A tryptophan on one of the target's helices lies against several side chains from the nanobody's CDR3 loop. The target is a tetratricopeptide repeat protein from Actinomycetes, possibly a single domain of it. All structures and effects on binding here are computed predictions, not measurements.

Target: MPLLKKVLTDRVRLLGDEHPDTLTSRANLAAAYWQAGRTNDAIPLLKKVLTDRVRLLGDEHPNTLTSRANLAAAYWQAGRTNDAITLLKKVLTDRVRLLGDEHPDTVAAARVLGVWRAAA

Starting nanobody: QVQLVESGGGSVQAGGSLRLSCAASGYTISDYNMAWFRQAPGKGDERVAVIYALSGDTNYADSVKGRFTISQDNAKNTVYLQMNSLKPEDTALYYCASERLSGNNVYRVNWGQGTQVTVSS

This is the structural model for those sequences.
């Protein structure tokens, strides 16, 4: 965690808040928080990455879809199941249209959504 | 090919104990949050226990806290659920899952098929 925080701080200072490498560093720190069970620390970082990628890359860009799915995973871990389902439904709808029903990423999202809906 | 295989289910009387195992192949479980879920008739799926990959911290559903213990053996690539003081309400299909979130990578999850636990009065 300390090294990932330092990388993010340095990249914000040297490259700026919206540089692609800065967004990657923010996502990496959020993922580490999530993997440690520190969900409340992960969510704000994932929300910022998603917001910036929607603005910079567009709503349907593959990296934006990944960011939306990652925020959904954080909401799921936090017990915010309905929020998680809402985001993942959007991801699934877009992946079906862009990649097709049989694409591995589409199939994976559908399976996850099925489990989350059963838990809701 | 990634796979999670549960074992150790069965029938037991109330107050009894069971130990479930979940053996992983095709990947290393130490990189993943490992969790146990259960699906009871007429109820939605419930996450009953989790070990977080980077902290080693555990968390439990209120319904099983104090009775169930999750653990893992990284050398055997296996996660366990020790279930003590079992109640009829614990009757369910129990399955394990591995979950990972990494950077800009897609959220990844693998599910086992499950093992049945039946607790009789």
């Amino acid at each position: 965690m300390p090294l990932l925080k330092k990388v993010l701080t340095d990249r914000v200072r040297l490259l700026g808040d919206e540089h692609p490498d800065t967004l990657t560093s923010r996502a990496n720190l959020a993922a580490a928080y999530w993997q440690a069970g520190r969900t409340n620390d992960a969510i704000p970082l994932l929300k910022k990455v998603l917001t910036d990628r929607v603005r910079l890359l567009g709503d349907e860009h593959p990296n934006t879809l990944t960011s939306r799915a990652n925020l959904a995973a954080a909401y799921w871990q936090a017990g915010r199941t309905n929020d998680a389902i809402t985001l993942l439904k959007k991801v699934l709808t877009d992946r079906v249209r862009l990649l097709g029903d049989e694409h591995p990423d589409t199939v994976a999202a559908a399976r996850v959504l099925g489990v989350w809906r059963a838990a809701a | 090919q990634v796979q999670l295989v549960e074992s150790g289910g069965g029938s037991v009387q109330a107050g009894g104990s069971l130990r479930l195992s979940c053996a992983a192949s095709g990947y290393t479980i130490s990189d993943y949050n490992m969790a146990w879920f259960r699906q009871a008739p007429g109820k939605g799926d419930e996450r009953v226990a989790v070990i977080y990959a980077l902290s080693g911290d555990t968390n439990y559903a209120d319904s099983v806290k104090g009775r169930f213990t999750i653990s893992q053996d990284n050398a055997k690539n296996t996660v366990y659920l020790q279930m003590n003081s079992l109640k009829p309400e614990d009757t369910a299909l129990y399955y394990c899952a591995s979950e990972r979130l990494s950077g800009n990578n897609v959220y990844r999850v693998n599910w086992g098929q499950g093992t049945q636990v039946t607790v009789s009065s």

Residues are numbered sequentially along each chain, not by an antibody scheme. Each round mutates the reference, the best design so far, and is compared with it.

## Round 1: positions 104 and 106

Should N104->D with V106->T be prioritized? Yes, predicted binding rises, and both mutations enter the reference. The old CDR3 residues only graze the target. D104 now packs and hydrogen-bonds with target T24 and forms a salt bridge with target R53, while T106 rests on target T66 and hydrogen-bonds to target R95. These polar pairings plausibly outweigh hydrogen bonds lost elsewhere, though neither mutation can be credited alone.

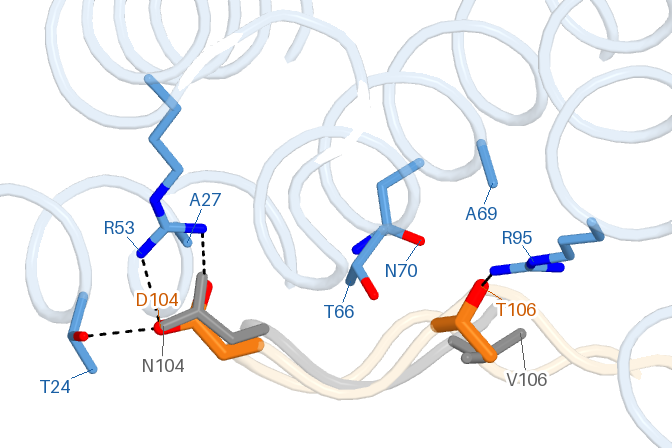
N104->D and V106->T near target T24, R53, T66 and R95, with old side chains gray, new ones orange and target residues blue. Here and below, any dashes link polar atoms that lie close in one sampled model; the text counts only contacts that most of the models share.

## Round 2: positions 52 and 108

How does Y52->I with R108->G affect recognition? Predicted recognition suffers badly. In the reference, binder Y52 lies against target A36, G37 and Q77, and binder R108 forms a salt bridge with target D105. The variant cannot be placed reliably, so its contacts cannot explain the loss.

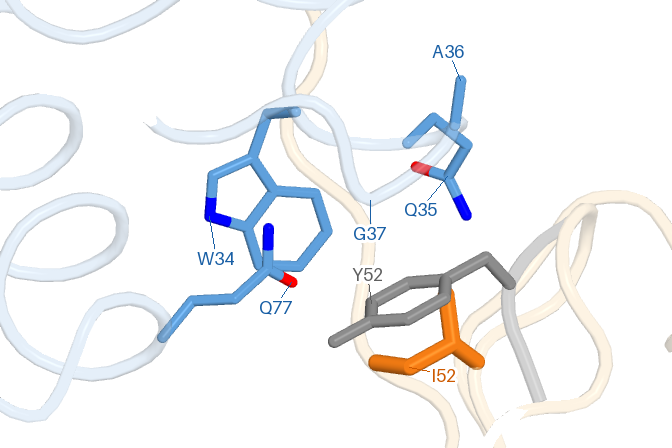
Y52->I beside target A36, G37 and Q77.

## Round 3: leucine at 33

Is the interaction likely to be reinforced by N33->L? No, it is predicted to be severely undermined. Binder N33, in CDR1, touches target W34 and hydrogen-bonds to target Q77. Leucine keeps the packing but has no polar group for that bond, which probably explains the cost.

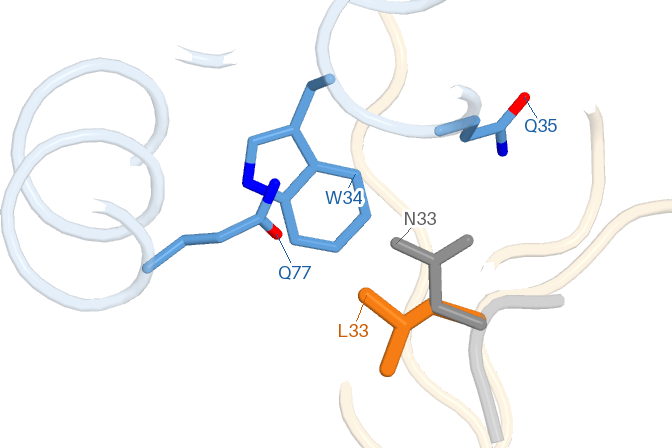
N33->L with target W34, Q35 and Q77.

## Round 4: glycine at 33

Would N33->G hurt how the binder sticks? Yes, it is predicted to hurt greatly. Without a side chain, this position loses its hold on both target W34 and Q77. Glycine may also loosen the loop.

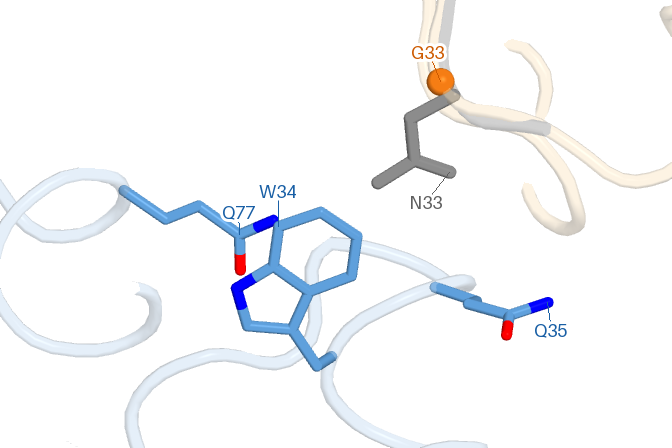
N33->G near target W34, Q35 and Q77.

## Round 5: positions 52 and 107

Does Y52->I with Y107->F weaken binding? Yes, predicted binding drops sharply. I52 only brushes the patch that tyrosine covers, and its CDR2 neighbors lose contacts with target A32, Q35 and A36. F107 keeps target W34, A73 and N70 but loses V112 and W116. Either mutation, or both, could be responsible.

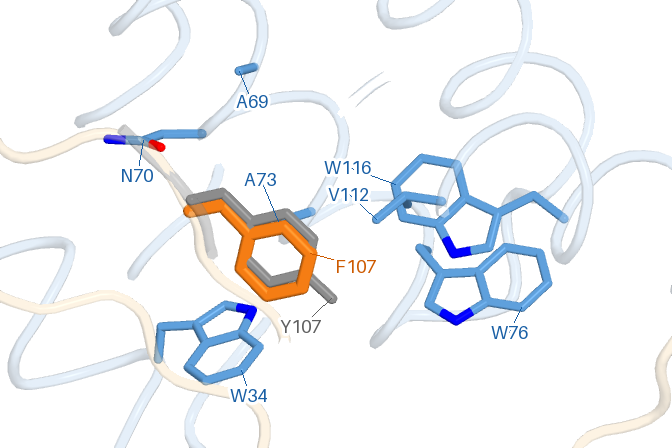
Y107->F among target W34, A73, V112 and W116.

## Round 6: position 57

With D57->V, would the binder hold on more firmly? No, the modelled grip is about the same, and the reference stays. Binder D57 just grazes target A36 and valine makes no lasting contact, suggesting a peripheral position.

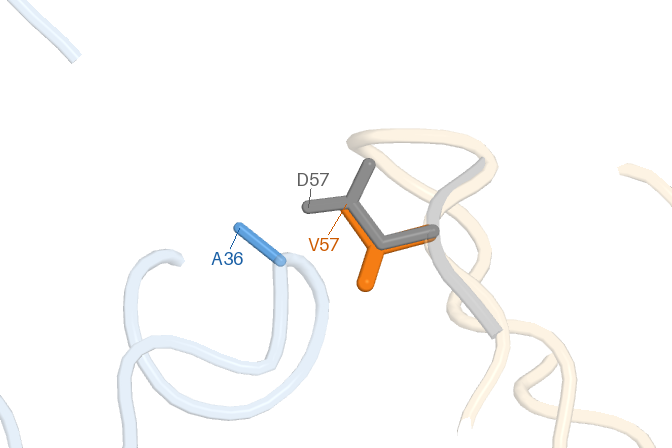
D57->V beside target A36.

## Round 7: serine at 106

Does T106->S deserve priority? Yes, computed binding improves, and serine is carried forward. Both residues touch target T66 and hydrogen-bond to target R95. Nearby, binder G103 gains a backbone hydrogen bond to target N28, while binder D104 loses its bond to target T24. Shedding a methyl group while keeping the hydroxyl may let the loop settle better.

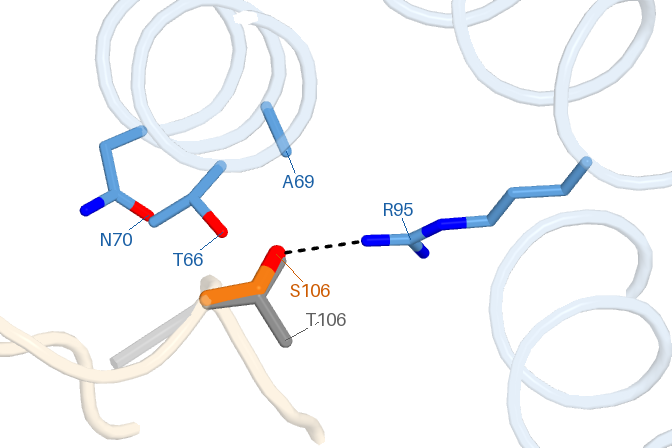
T106->S with target T66, N70 and R95.

## Round 8: positions 52 and 102

What does Y52->H with S102->I do to recognition? It is predicted to suffer. H52 retains the tyrosine's partners, but I102 loses the backbone hydrogen bond that serine makes to target N70, and binder G103 loses its bond to target N28. A bulky, branched residue may distort this stretch of CDR3, although histidine could share the blame.

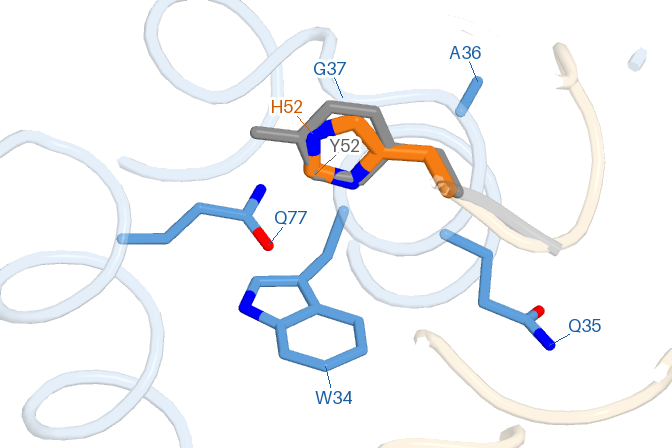
Y52->H near target A36, G37 and Q77.

## Round 9: arginine at 106

Is S106->R likely to reinforce the interaction? No, it is expected to undermine it greatly. Arginine gains a salt bridge with target D105 but gives up target T66 and R95, and the loop's backbone bonds to target N28 and N70 disappear. A long, positive side chain seems a poor fit where a small hydroxyl-bearing one meets the target's own arginine.

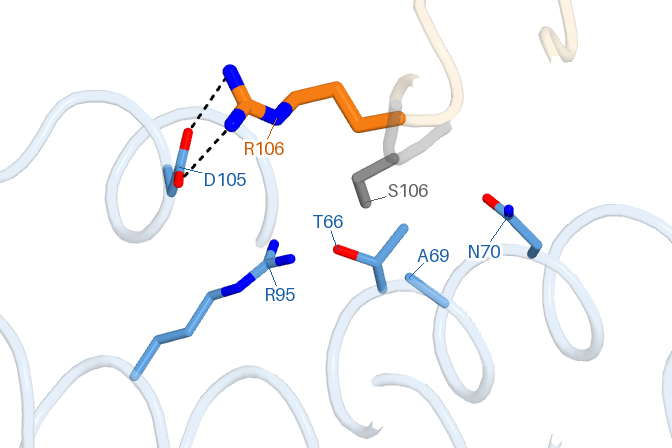
S106->R among target T66, R95 and D105.

## Round 10: position 103

Would G103->I hurt the binder's hold? Yes, the predicted damage is large. The backbone hydrogen bond to target N28 fades to a glancing touch, and binder S106 comes off target T66. Glycine probably permits a close approach or backbone shape that isoleucine cannot match.

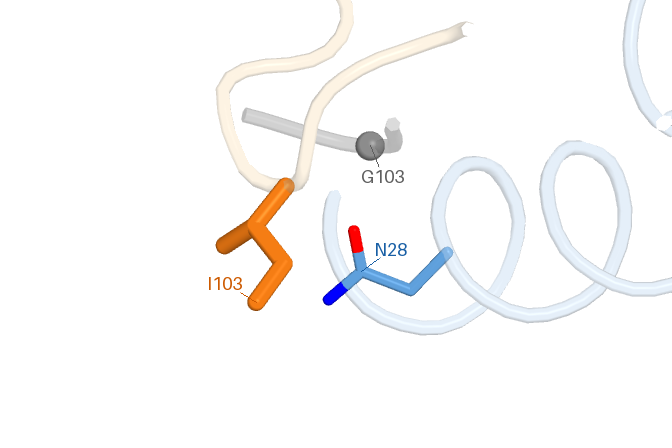
G103->I near target N28, with the old binder laid onto the new pose.

## Round 11: position 107

Does Y107->E weaken binding? Yes, computed binding falls steeply. Binder Y107 nestles against target W34, A73, V112 and W116, with a backbone hydrogen bond to target N70. Glutamate keeps no stable contact, and the binder sits differently. This largely nonpolar surface appears to suit a ring far better than a charge.

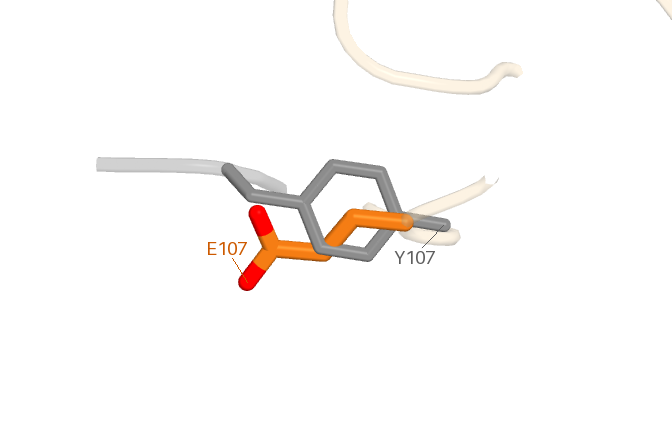
Y107->E, with the old binder laid onto the new pose and no target residue close enough to draw.

## Round 12: position 101

Would the binder grip more firmly with L101->F? Yes, a firmer grip is predicted, and this becomes the reference. Phenylalanine keeps leucine's contacts with target A31, W34 and N70 and also reaches L46 and A73. The larger ring likely fills this mostly hydrophobic hollow more completely.

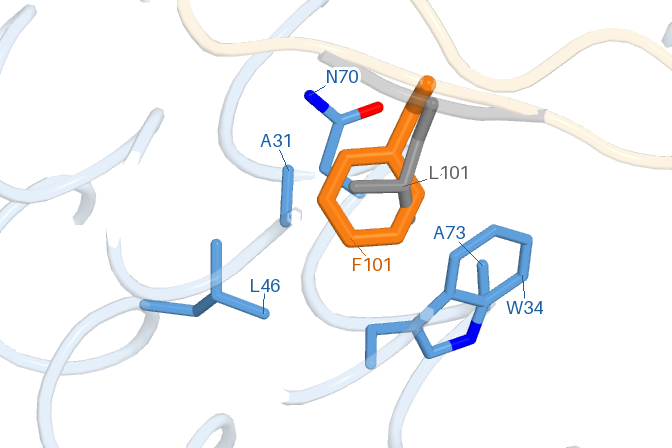
L101->F among target A31, W34, L46, N70 and A73.

## Round 13: position 31

Is D31->N worth prioritizing? Not particularly: predicted binding is essentially unchanged, and the reference keeps aspartate. Both residues hydrogen-bond to target Q35 through their backbone, which may explain why the charge matters little.

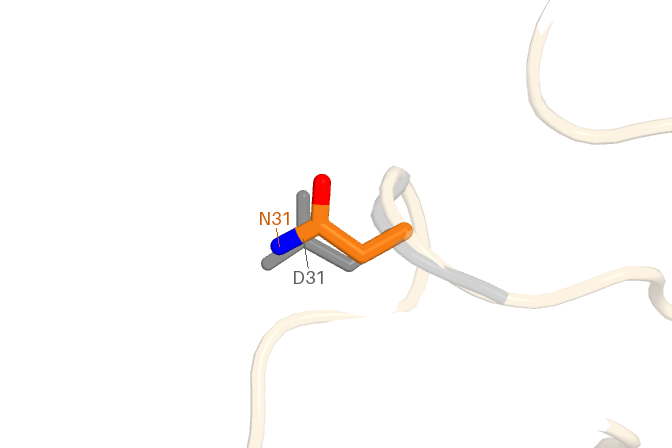
D31->N, with no target residue close enough to draw.

## Round 14: position 102

How does recognition respond to S102->N? Modelled recognition looks much the same, so serine stays. The backbone hydrogen bond to target N70 survives. Binder D104 loses its contacts with target T24 and R53 at no evident cost, suggesting that they are dispensable in this setting.

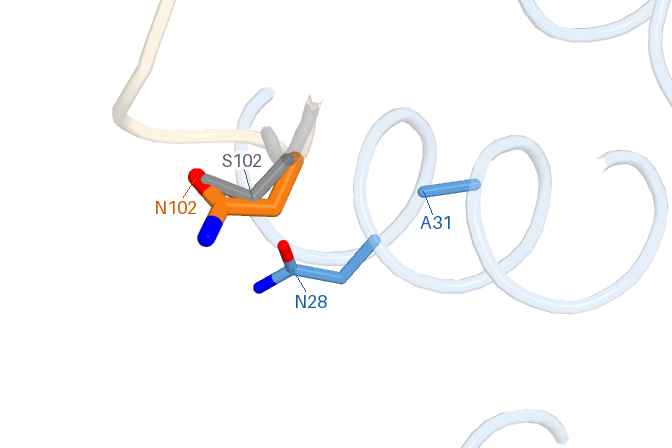
S102->N beside target N28 and A31.

## Round 15: position 100

Might R100->P reinforce the interaction? No, it is predicted to undermine it severely. Binder R100 only skims target W34 and Q35, and the variant has no dependable placement, so contacts offer little explanation. Proline's constrained backbone may disrupt the shape of CDR3.

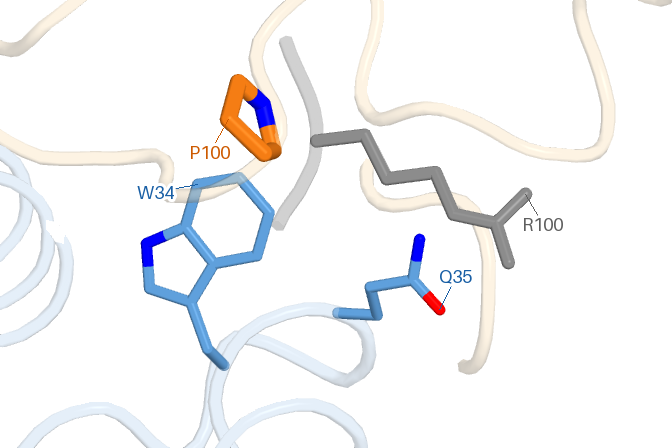
R100->P near target W34 and Q35, with the variant laid onto the earlier design's pose.

## Round 16: serine at 33

Would N33->S make the binder stick less well? Yes, it is predicted to hurt. Serine loses the hydrogen bond to target Q77 and scarcely reaches target W34. Together with leucine and glycine, it suggests that this position needs both asparagine's reach and its polarity.

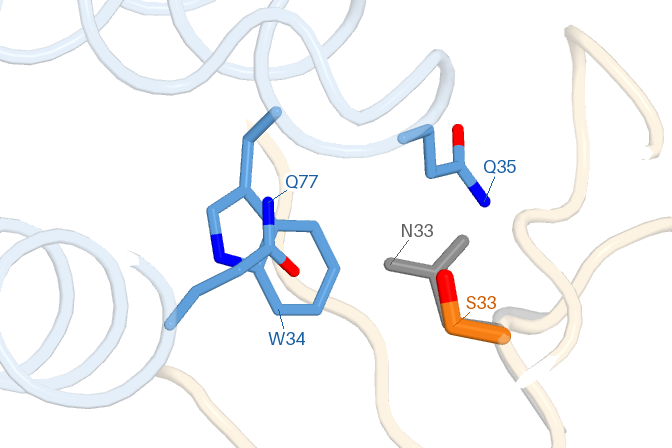
N33->S beside target W34, Q35 and Q77.

## Round 17: positions 101 and 108

Does F101->L with R108->S weaken binding? Yes, predicted binding is far weaker. Leucine gives up target L46 and A73, reversing round 12. Serine loses the arginine's salt bridge with target D105 and its packing against target A108. The size of the drop suggests that binder R108 contributes too, though it is never mutated alone.

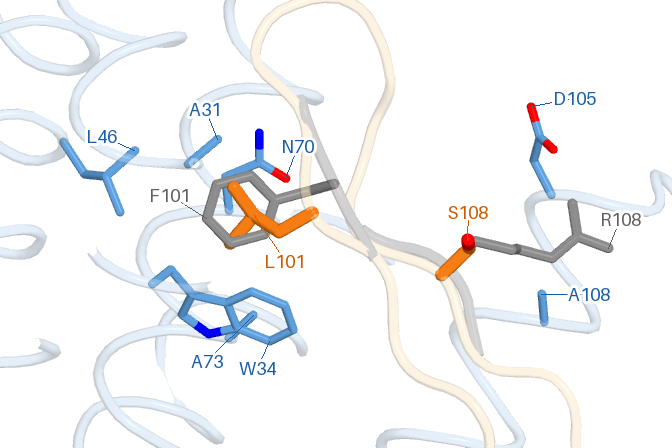
F101->L and R108->S with target W34, L46, A73, D105 and A108.

## What this target wants

The best design is the reference from round 12. It carries L101->F, N104->D and V106->S, and is predicted to bind far better than the start.

Final nanobody: QVQLVESGGGSVQAGGSLRLSCAASGYTISDYNMAWFRQAPGKGDERVAVIYALSGDTNYADSVKGRFTISQDNAKNTVYLQMNSLKPEDTALYYCASERFSGDNSYRVNWGQGTQVTVSS

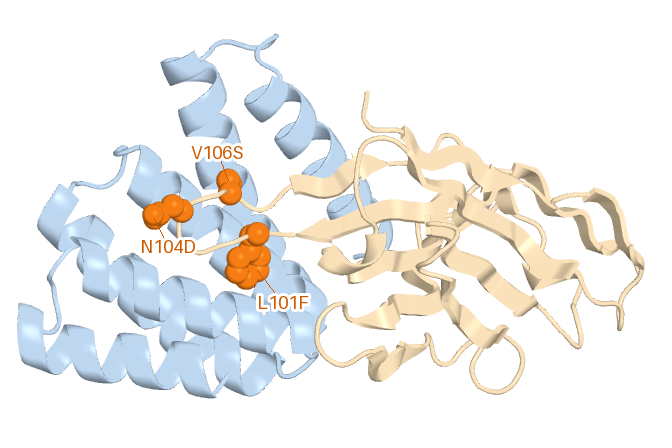
The final complex, with the target pale blue, the binder pale orange and side chains that differ from the start as orange spheres.

The predictions favor aromatic residues at binder positions 101 and 107, phenylalanine and tyrosine respectively, against target W34 and A73. Around this core they favor asparagine at 33 to reach target Q77, serine at 106 facing target R95, and glycine at 103 for its backbone bond to target N28. Binder Y52, D104 and R108 also look worth keeping, although they are only ever mutated in pairs, and the contacts of D104 can lapse without a predicted penalty.

The predictions tolerate asparagine at binder positions 31 and 102 and valine at 57. They disfavor glutamate at 107, bulky residues at 103 or 106, proline at 100, and shorter or nonpolar side chains at 33.